# Fitting a nanobody to an acyl carrier protein

The surface covered by this nanobody lay across several helices and the proline-rich N-terminal loop of an acyl carrier protein from Burkholderia pseudomallei. It mixed hydrophobic side chains with charged and polar ones.

Target sequence: SASPAASPPQPGDAPAPARLHAYLRDKLSQVLKLPPERIETDASFASYGVDSIMAMALITALEKELGSLPKTLFFEHESIEELGEYLLERQGQERACHASNV

Starting nanobody: QVQLVESGGGLVQPRGSLRLSCAASGFTSSIIEMSWYRQAPGKEREMVSTILKSSGSTNYSDSVKGRFTISRDNAKNTVYLHMNSLKPEDTAVYYCNAFAFGENPWGQGTQVTVSS

Here is the predicted structure of the unmutated complex.
């Protein structure tokens, strides 16, 4: 049986990428001062006017909750979809390393 | 260790009210979203309501809009589901879920029964 810490996904559950996309949309909305519904998950960050100064502000805000992040984050990942994929993959690698540290 | 503890379920009459609570503890990453799901007998588990930690932004399924309210107490890592105008169709096991980066646990569930 599944433990309280984790269980298999069920058809009615929101998938992890969608939940992360909602979080990222919310963060961009706060920094960009735009309503969340104006932020598309597949649009480039540059299309919203994100420059290097704003990218660093976004990284700083994300690090409060997600831990240390590369300073190149918003140059290497150009949309919420790309960034979300990176974050999920990175977190999976970190959890695997931690779990094997026995 | 990561835990979600739900409480507040029970038997209630139609048009009645209940408040469910879900307390989170033991998380190693920040919780970014908490949510309530429900599963009625013979049906798939479905989303009821979600709340984002940072903004407090909420979302509701159409079936509960206007009747249920999700709220949070970030100091206690607790979310609440205030259920009003309950209907027999709301009868289900209600599950708390937390999305913390790398951790997505579920509670054991609390039964809500709405009977005439």
């Amino acid at each position: 049986s599944a433990s309280p810490a984790a269980s298999p996904p069920q058809p009615g559950d929101a998938p992890a990428p969608a939940r992360l996309h909602a979080y990222l949309r919310d963060k961009l909305s706060q920094v960009l001062k735009l309503p969340p519904e104006r932020i598309e998950t597949d649009a480039s960050f540059a299309s919203y006017g994100v420059d290097s100064i704003m990218a660093m502000a976004l990284i700083t805000a994300l690090e409060k909750e997600l831990g240390s992040l590369p300073k190149t984050l918003f140059f290497e990942h150009e949309s919420i979809e790309e960034l979300g994929e990176y974050l999920l993959e990175r977190q999976g690698q970190e959890r695997a390393c931690h779990a094997s540290n026995v | 260790q990561v835990q979600l503890v739900e409480s507040g379920g029970g038997l209630v009459q139609p048009r009645g009210s209940l408040r469910l609570s879900c307390a989170a503890s033991g998380f190693t990453s920040s919780i970014i979203e908490m949510s309530w799901y429900r599963q009625a007998p013979g049906k798939e588990r479905e989303m009821v309501s979600t709340i984002l930690k940072s903004s407090g932004s909420t979302n509701y399924s159409d079936s509960v809009k206007g009747r249920f309210t999700i709220s949070r107490d970030n100091a206690k890592n607790t979310v609440y589901l205030h259920m009003n105008s309950l209907k027999p169709e709301d009868t289900a096991v209600y599950y708390c879920n937390a999305f913390a980066f790398g951790e997505n646990p579920w509670g054991q569930g609390t039964q809500v029964t709405v009977s005439s």

All structures and outcomes here were computed, and none was confirmed by experiment. Numbering is sequential along each chain and follows no antibody scheme. Each mutant was built from and compared with the working design, meaning the best binder up to that point.

## 1. S to M at position 57

With S to M at position 57, the predicted affinity for the target fell. This CDR2 serine had only grazed target D26, and the mutant could not be placed reliably, so the contacts did not explain the loss. The starting nanobody remained the working design.

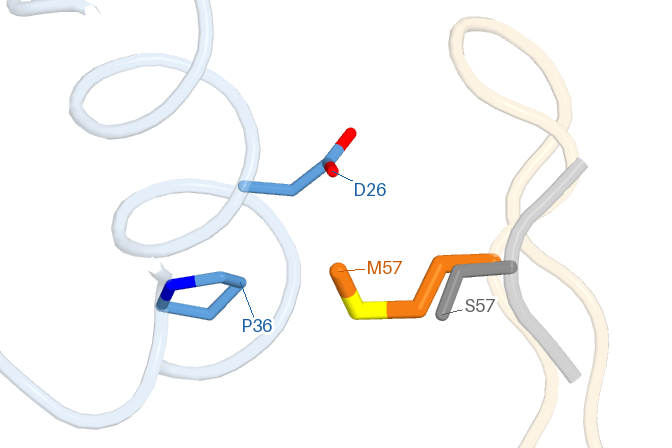
S to M at position 57 with target D26 and P36, showing the old side chain in gray, the new one in orange and target residues in blue. Here and below, any dashes link polar atoms that lie close in one sampled model; a bond that most other predictions lack is treated as absent in the text.

## 2. F to Q at position 99

F to Q at position 99 was predicted to impair binding severely. In CDR3, F99 had rested against target A16, R19 and L20, and the mutant had no dependable pose. Polar glutamine was probably a poor substitute for a flat, hydrophobic ring on this helix. F99 stayed.

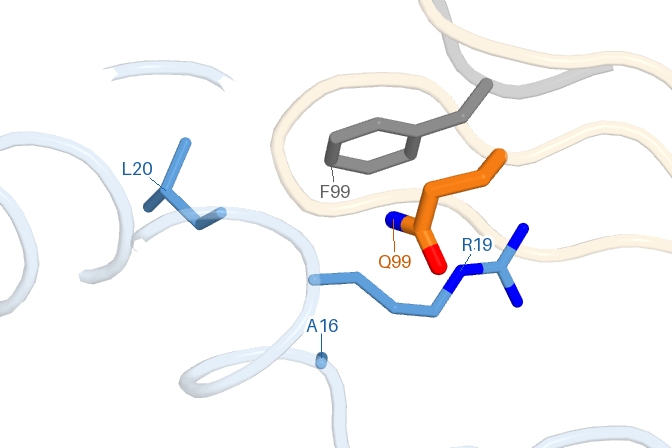
F to Q at position 99, with target A16, R19 and L20.

## 3. S to R at position 30 and E to D at position 33

Consider S to R at position 30 together with E to D at position 33, both in CDR1. The pair helped predicted binding and entered the working design.

S30 had leaned on target E65, whereas the longer R30 hydrogen-bonded to the backbone of target E65 and L66. D33, though shorter than glutamate, kept the salt bridge to target R19. The pose shifted, costing framework contacts with target Q10, P11 and A14. This mutant alone could not divide the credit between its mutations.

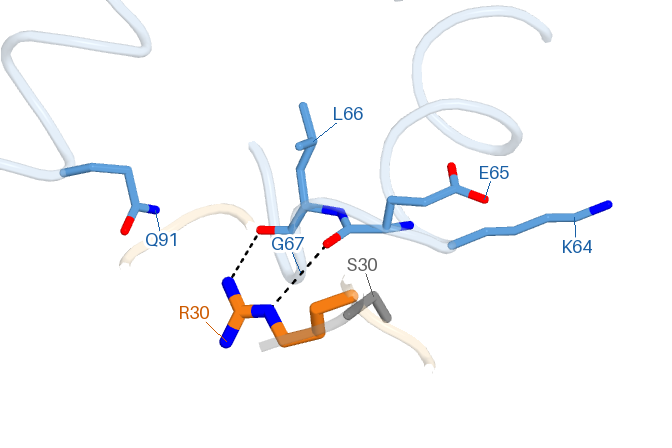
S to R at position 30, with target K64, E65, L66, G67 and Q91.

## 4. R to S at position 30

R to S at position 30 was likely a setback. The hydrogen bonds to the backbone of target E65 and L66 gave way to simple packing against E65, although binder F99 and F101 gained contact with target A16 and L20, respectively. Because D33 remained, this reversal isolated a benefit from arginine, plausibly its reach to the backbone. R30 was kept.

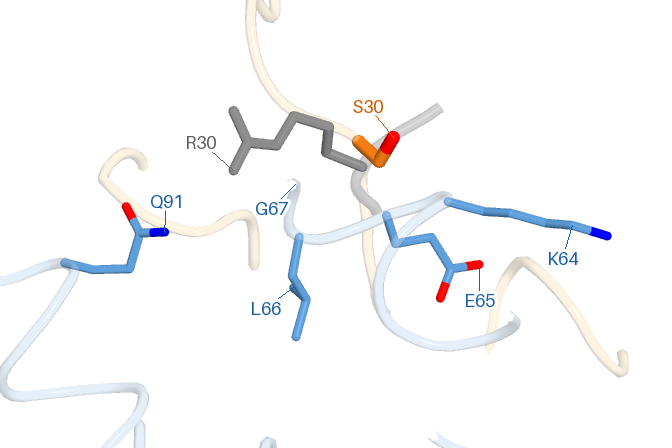
R to S at position 30, with target K64, E65, L66, G67 and Q91.

## 5. S to N at position 54

There was reason to expect that S to N at position 54 made binding neither stronger nor weaker. This CDR2 residue traded a hydrogen bond to target D26 for one to target E65, apparently a roughly even exchange. The working design kept serine.

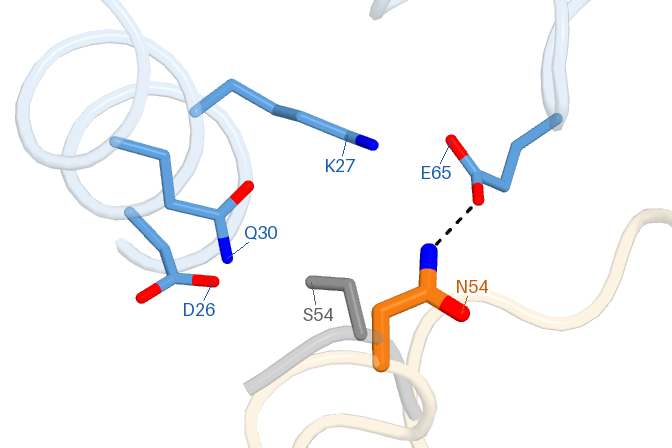
S to N at position 54, with target D26, K27, Q30 and E65.

## 6. I to L at position 32

Once I to L at position 32 was made, the modelled interaction was greatly strengthened. In CDR1, I32 had packed against target Y23, while L32 also reached target E65 and L66. In the binder's framework, Y37 gained packing with target D13 and a hydrogen bond to the A14 backbone, and E44 met target P11 again.

Leucine is the same size as isoleucine but branches farther from the backbone, so the gain probably came from shape. L32 joined the working design.

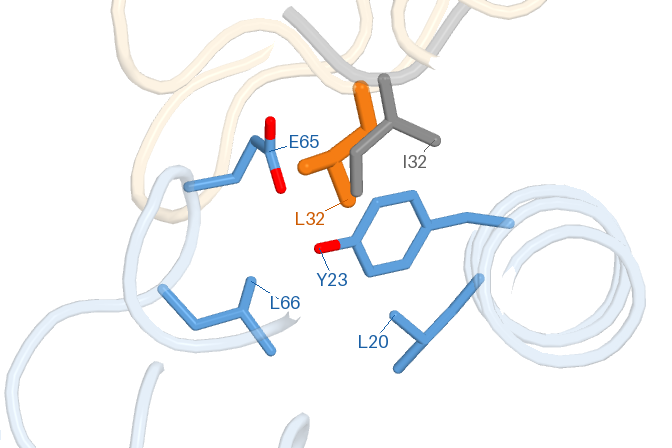
I to L at position 32, with target L20, Y23, E65 and L66.

## 7. N to Y at position 97

With N to Y at position 97, the computed affinity fell sharply. N97 in CDR3 had hydrogen-bonded to target R19, whereas tyrosine merely lay against it. The pose moved, and binder Y37 left target D13 and A14 to bond with R19, while binder E44 lost target P11. The ring was probably too bulky for this polar site, and N97 stayed.

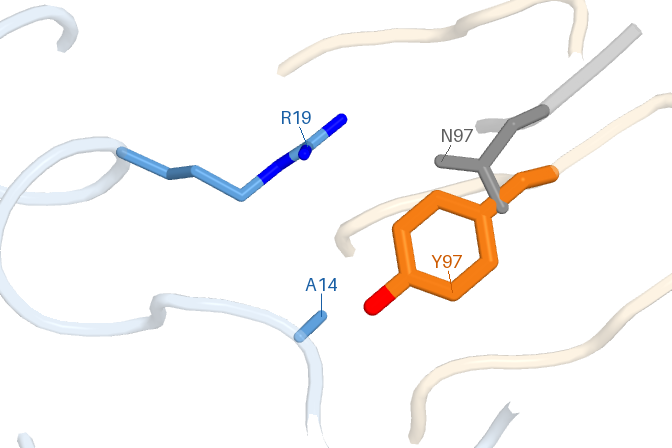
N to Y at position 97, with target A14 and R19.

## 8. F to E at position 99

F to E at position 99 was expected to impair binding badly. The ring that had covered target A16, R19 and L20 was gone, and no trustworthy pose emerged. Glutamate might seem a natural partner for R19, but this position apparently depended on nonpolar packing that a charge could not replace. The mutant was dropped.

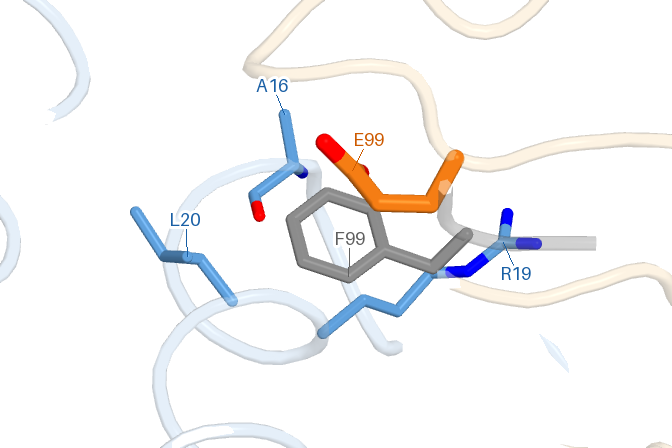
F to E at position 99, with target A16, R19 and L20.

## 9. L to A at position 32

Take L to A at position 32. It hurt predicted binding greatly. L32 had spanned target Y23, E65 and L66, and the mutant could not be positioned with confidence. Alanine's methyl group was presumably too short to bridge those helices, so leucine was retained.

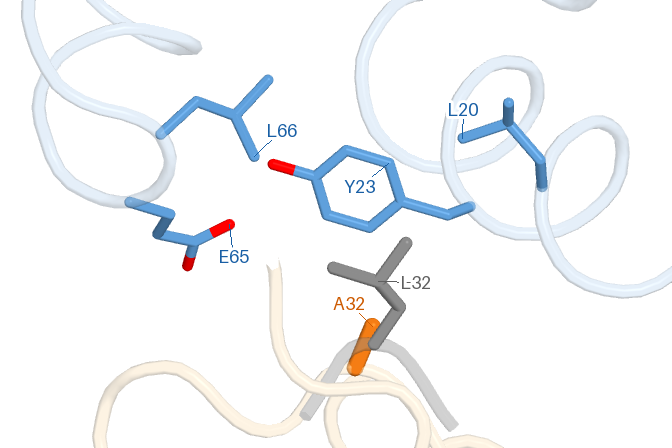
L to A at position 32, with target L20, Y23, E65 and L66.

## 10. F to Y at position 101 and G to A at position 102

F to Y at position 101, combined with G to A at position 102, was likely a setback. Y101 kept the packing against target L66, L87 and Q91, added target R90, and formed new hydrogen bonds. The backbone bond from binder position 102 moved from target Q91 to R95, which also bonded to neighbouring CDR3 backbone. Binder R45, however, lost its salt bridge to target D13.

That loss, burial of a hydroxyl or reduced loop flexibility may have outweighed the new bonds. Neither mutation could be blamed separately, and neither was kept.

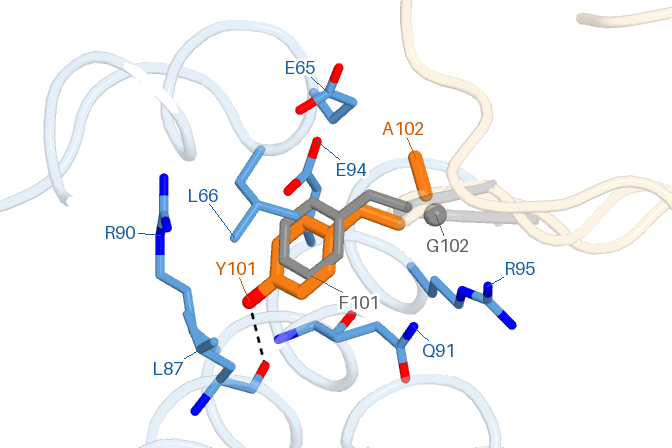
F to Y at position 101 and G to A at position 102, with target L66, L87, R90, Q91 and R95.

## 11. S to W at position 35

There was reason to expect that S to W at position 35 made binding much weaker. This CDR1 serine had hydrogen-bonded to target R19. Tryptophan instead pressed against target A14 and R19, and the salt bridge from binder R45 to target D13 disappeared. As at position 97, a large ring seemed a poor replacement for a small polar partner. S35 stayed.

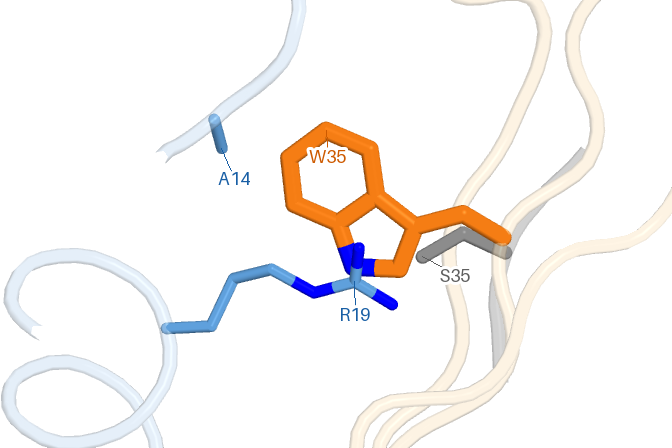
S to W at position 35, with target A14 and R19.

## 12. F to W at position 99

Once F to W at position 99 was made, the predicted interaction was badly undermined. Tryptophan still touched target R19 and L20, exchanged A16 for P15, and hydrogen-bonded to Q91. The binder shifted, however, and its Y37 and E44 lost their hold on the target's N-terminal loop. Being aromatic was apparently not enough, perhaps because the larger ring displaced the binder. F99 was retained.

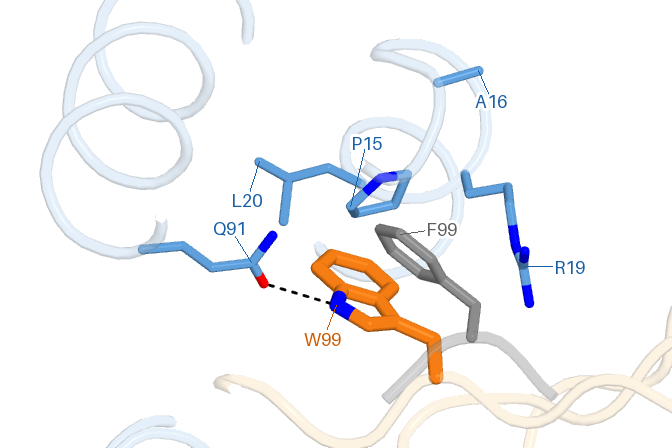
F to W at position 99, with target P15, A16, R19, L20 and Q91.

## 13. S to Y at position 29

With S to Y at position 29, the predicted affinity dropped steeply. S29 in CDR1 had only brushed target K64 and E65, and the mutant gave no reliable pose. Crowding or an altered loop shape was possible, but the contacts did not settle the cause. Serine stayed.

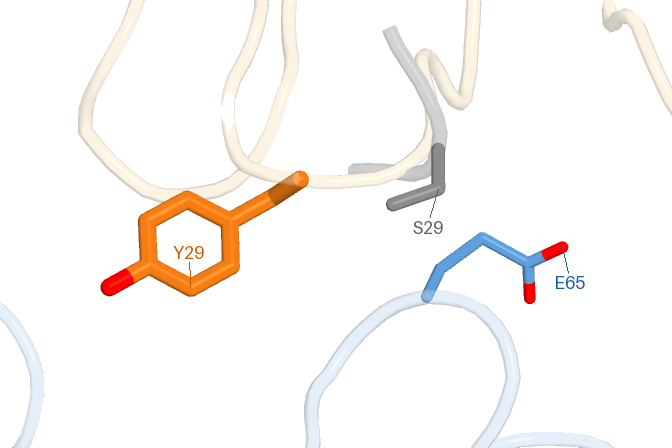
S to Y at position 29, laid onto the earlier design's pose, with target E65.

## 14. S to K at position 54

S to K at position 54 was predicted to impair binding severely. In the working design, S54 now made only glancing contact with target D26, K27 and Q30. The mutant could not be placed with confidence, though a long, positive side chain may have been unwelcome beside target K27. It was set aside.

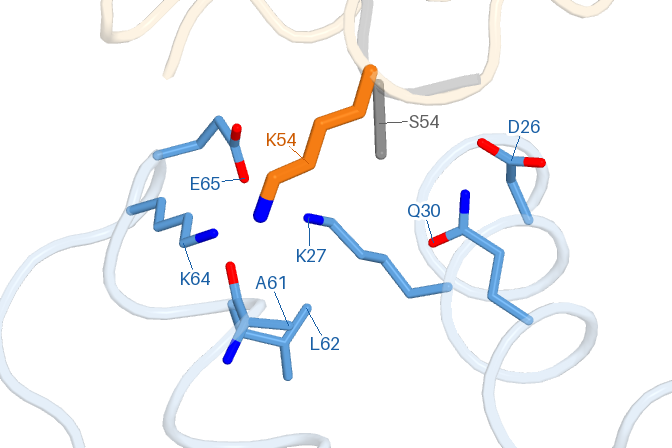
S to K at position 54, laid onto the earlier design's pose, with target D26, K27, Q30, K64 and E65.

## 15. S to T at position 54

Consider S to T at position 54. It helped modelled binding. Where serine had scarcely touched the target, threonine hydrogen-bonded to K27 and packed against K27 and Q30. Binder S55 also gained contact with target Q30. Threonine keeps a hydroxyl and adds a methyl group, which probably gave a closer fit without much bulk. T54 entered the working design.

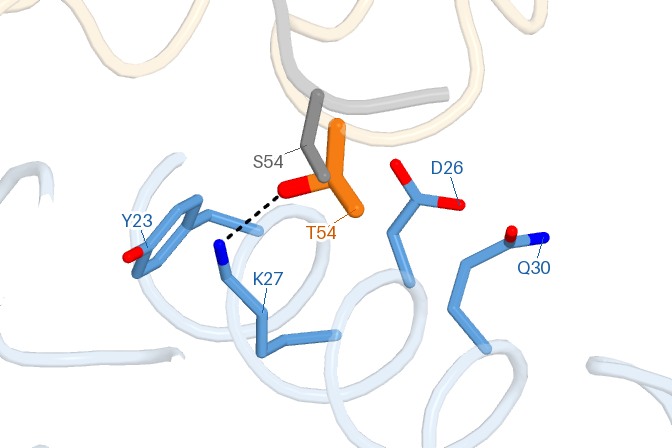
S to T at position 54, with target Y23, D26, K27 and Q30.

## 16. F to A at position 101

F to A at position 101 was likely a setback. The CDR3 ring had touched target L66, L87 and Q91, but alanine reached only L66. Binder K53 also lost its salt bridge to target E65, and binder R45 lost contact with target Q10. New contacts elsewhere, with target A22 and Q91, apparently did not compensate. F101 was kept.

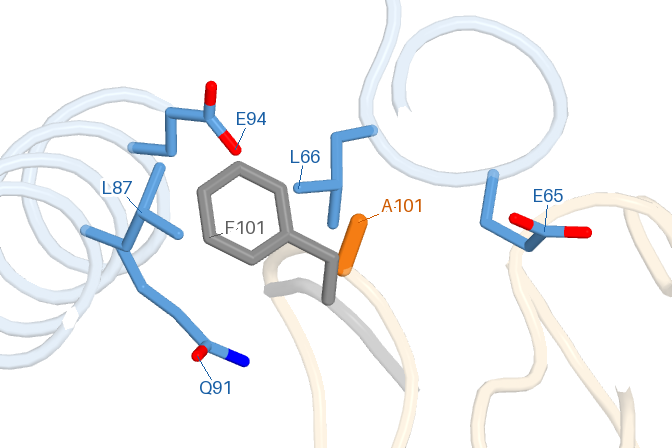
F to A at position 101, with target E65, L66, L87, Q91 and E94.

## The resulting design and what the target favored

The best design was mutant 15, which was predicted to bind far better than the starting nanobody and had a confidently modelled interface. It carried S to R at position 30, I to L at position 32, E to D at position 33 and S to T at position 54.

Final nanobody: QVQLVESGGGLVQPRGSLRLSCAASGFTSRILDMSWYRQAPGKEREMVSTILKTSGSTNYSDSVKGRFTISRDNAKNTVYLHMNSLKPEDTAVYYCNAFAFGENPWGQGTQVTVSS

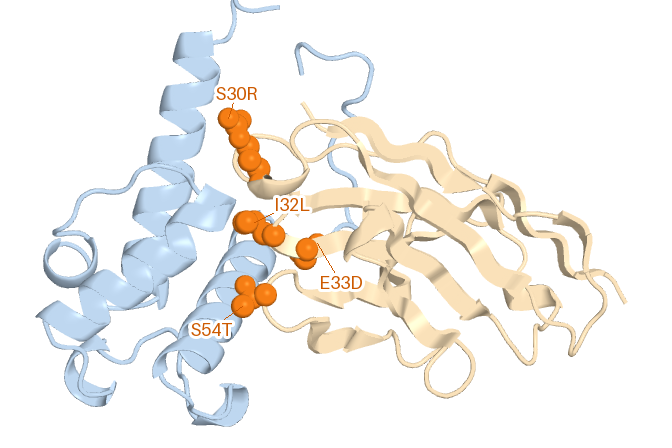
The whole final complex, with the target in pale blue, the binder in pale orange and side chains that differ from the start as orange spheres.

The predictions favored hydrophobic side chains of particular shapes on the binder: L32 against target Y23, E65 and L66, F99 against target A16, R19 and L20, and F101 against target L66, L87 and Q91. Around target R19, they favored compact polar partners in binder S35 and N97. An acidic residue at binder position 33 supplied a salt bridge there, although an advantage of D over E was never isolated.

Arginine was preferred to serine at binder position 30, though its hydrogen bonds were not among the final model's main contacts. At position 54, threonine was favored beside target K27 and Q30. The best design also held the target's N-terminal loop through framework Y37, E44, R45 and W106.

The predictions argued against large rings at binder positions 29, 35 and 97, lysine at 54, alanine at 32 or 101, and polar or larger replacements for F99. They favored a close fit to this surface over added bulk or extra hydrogen bonds alone.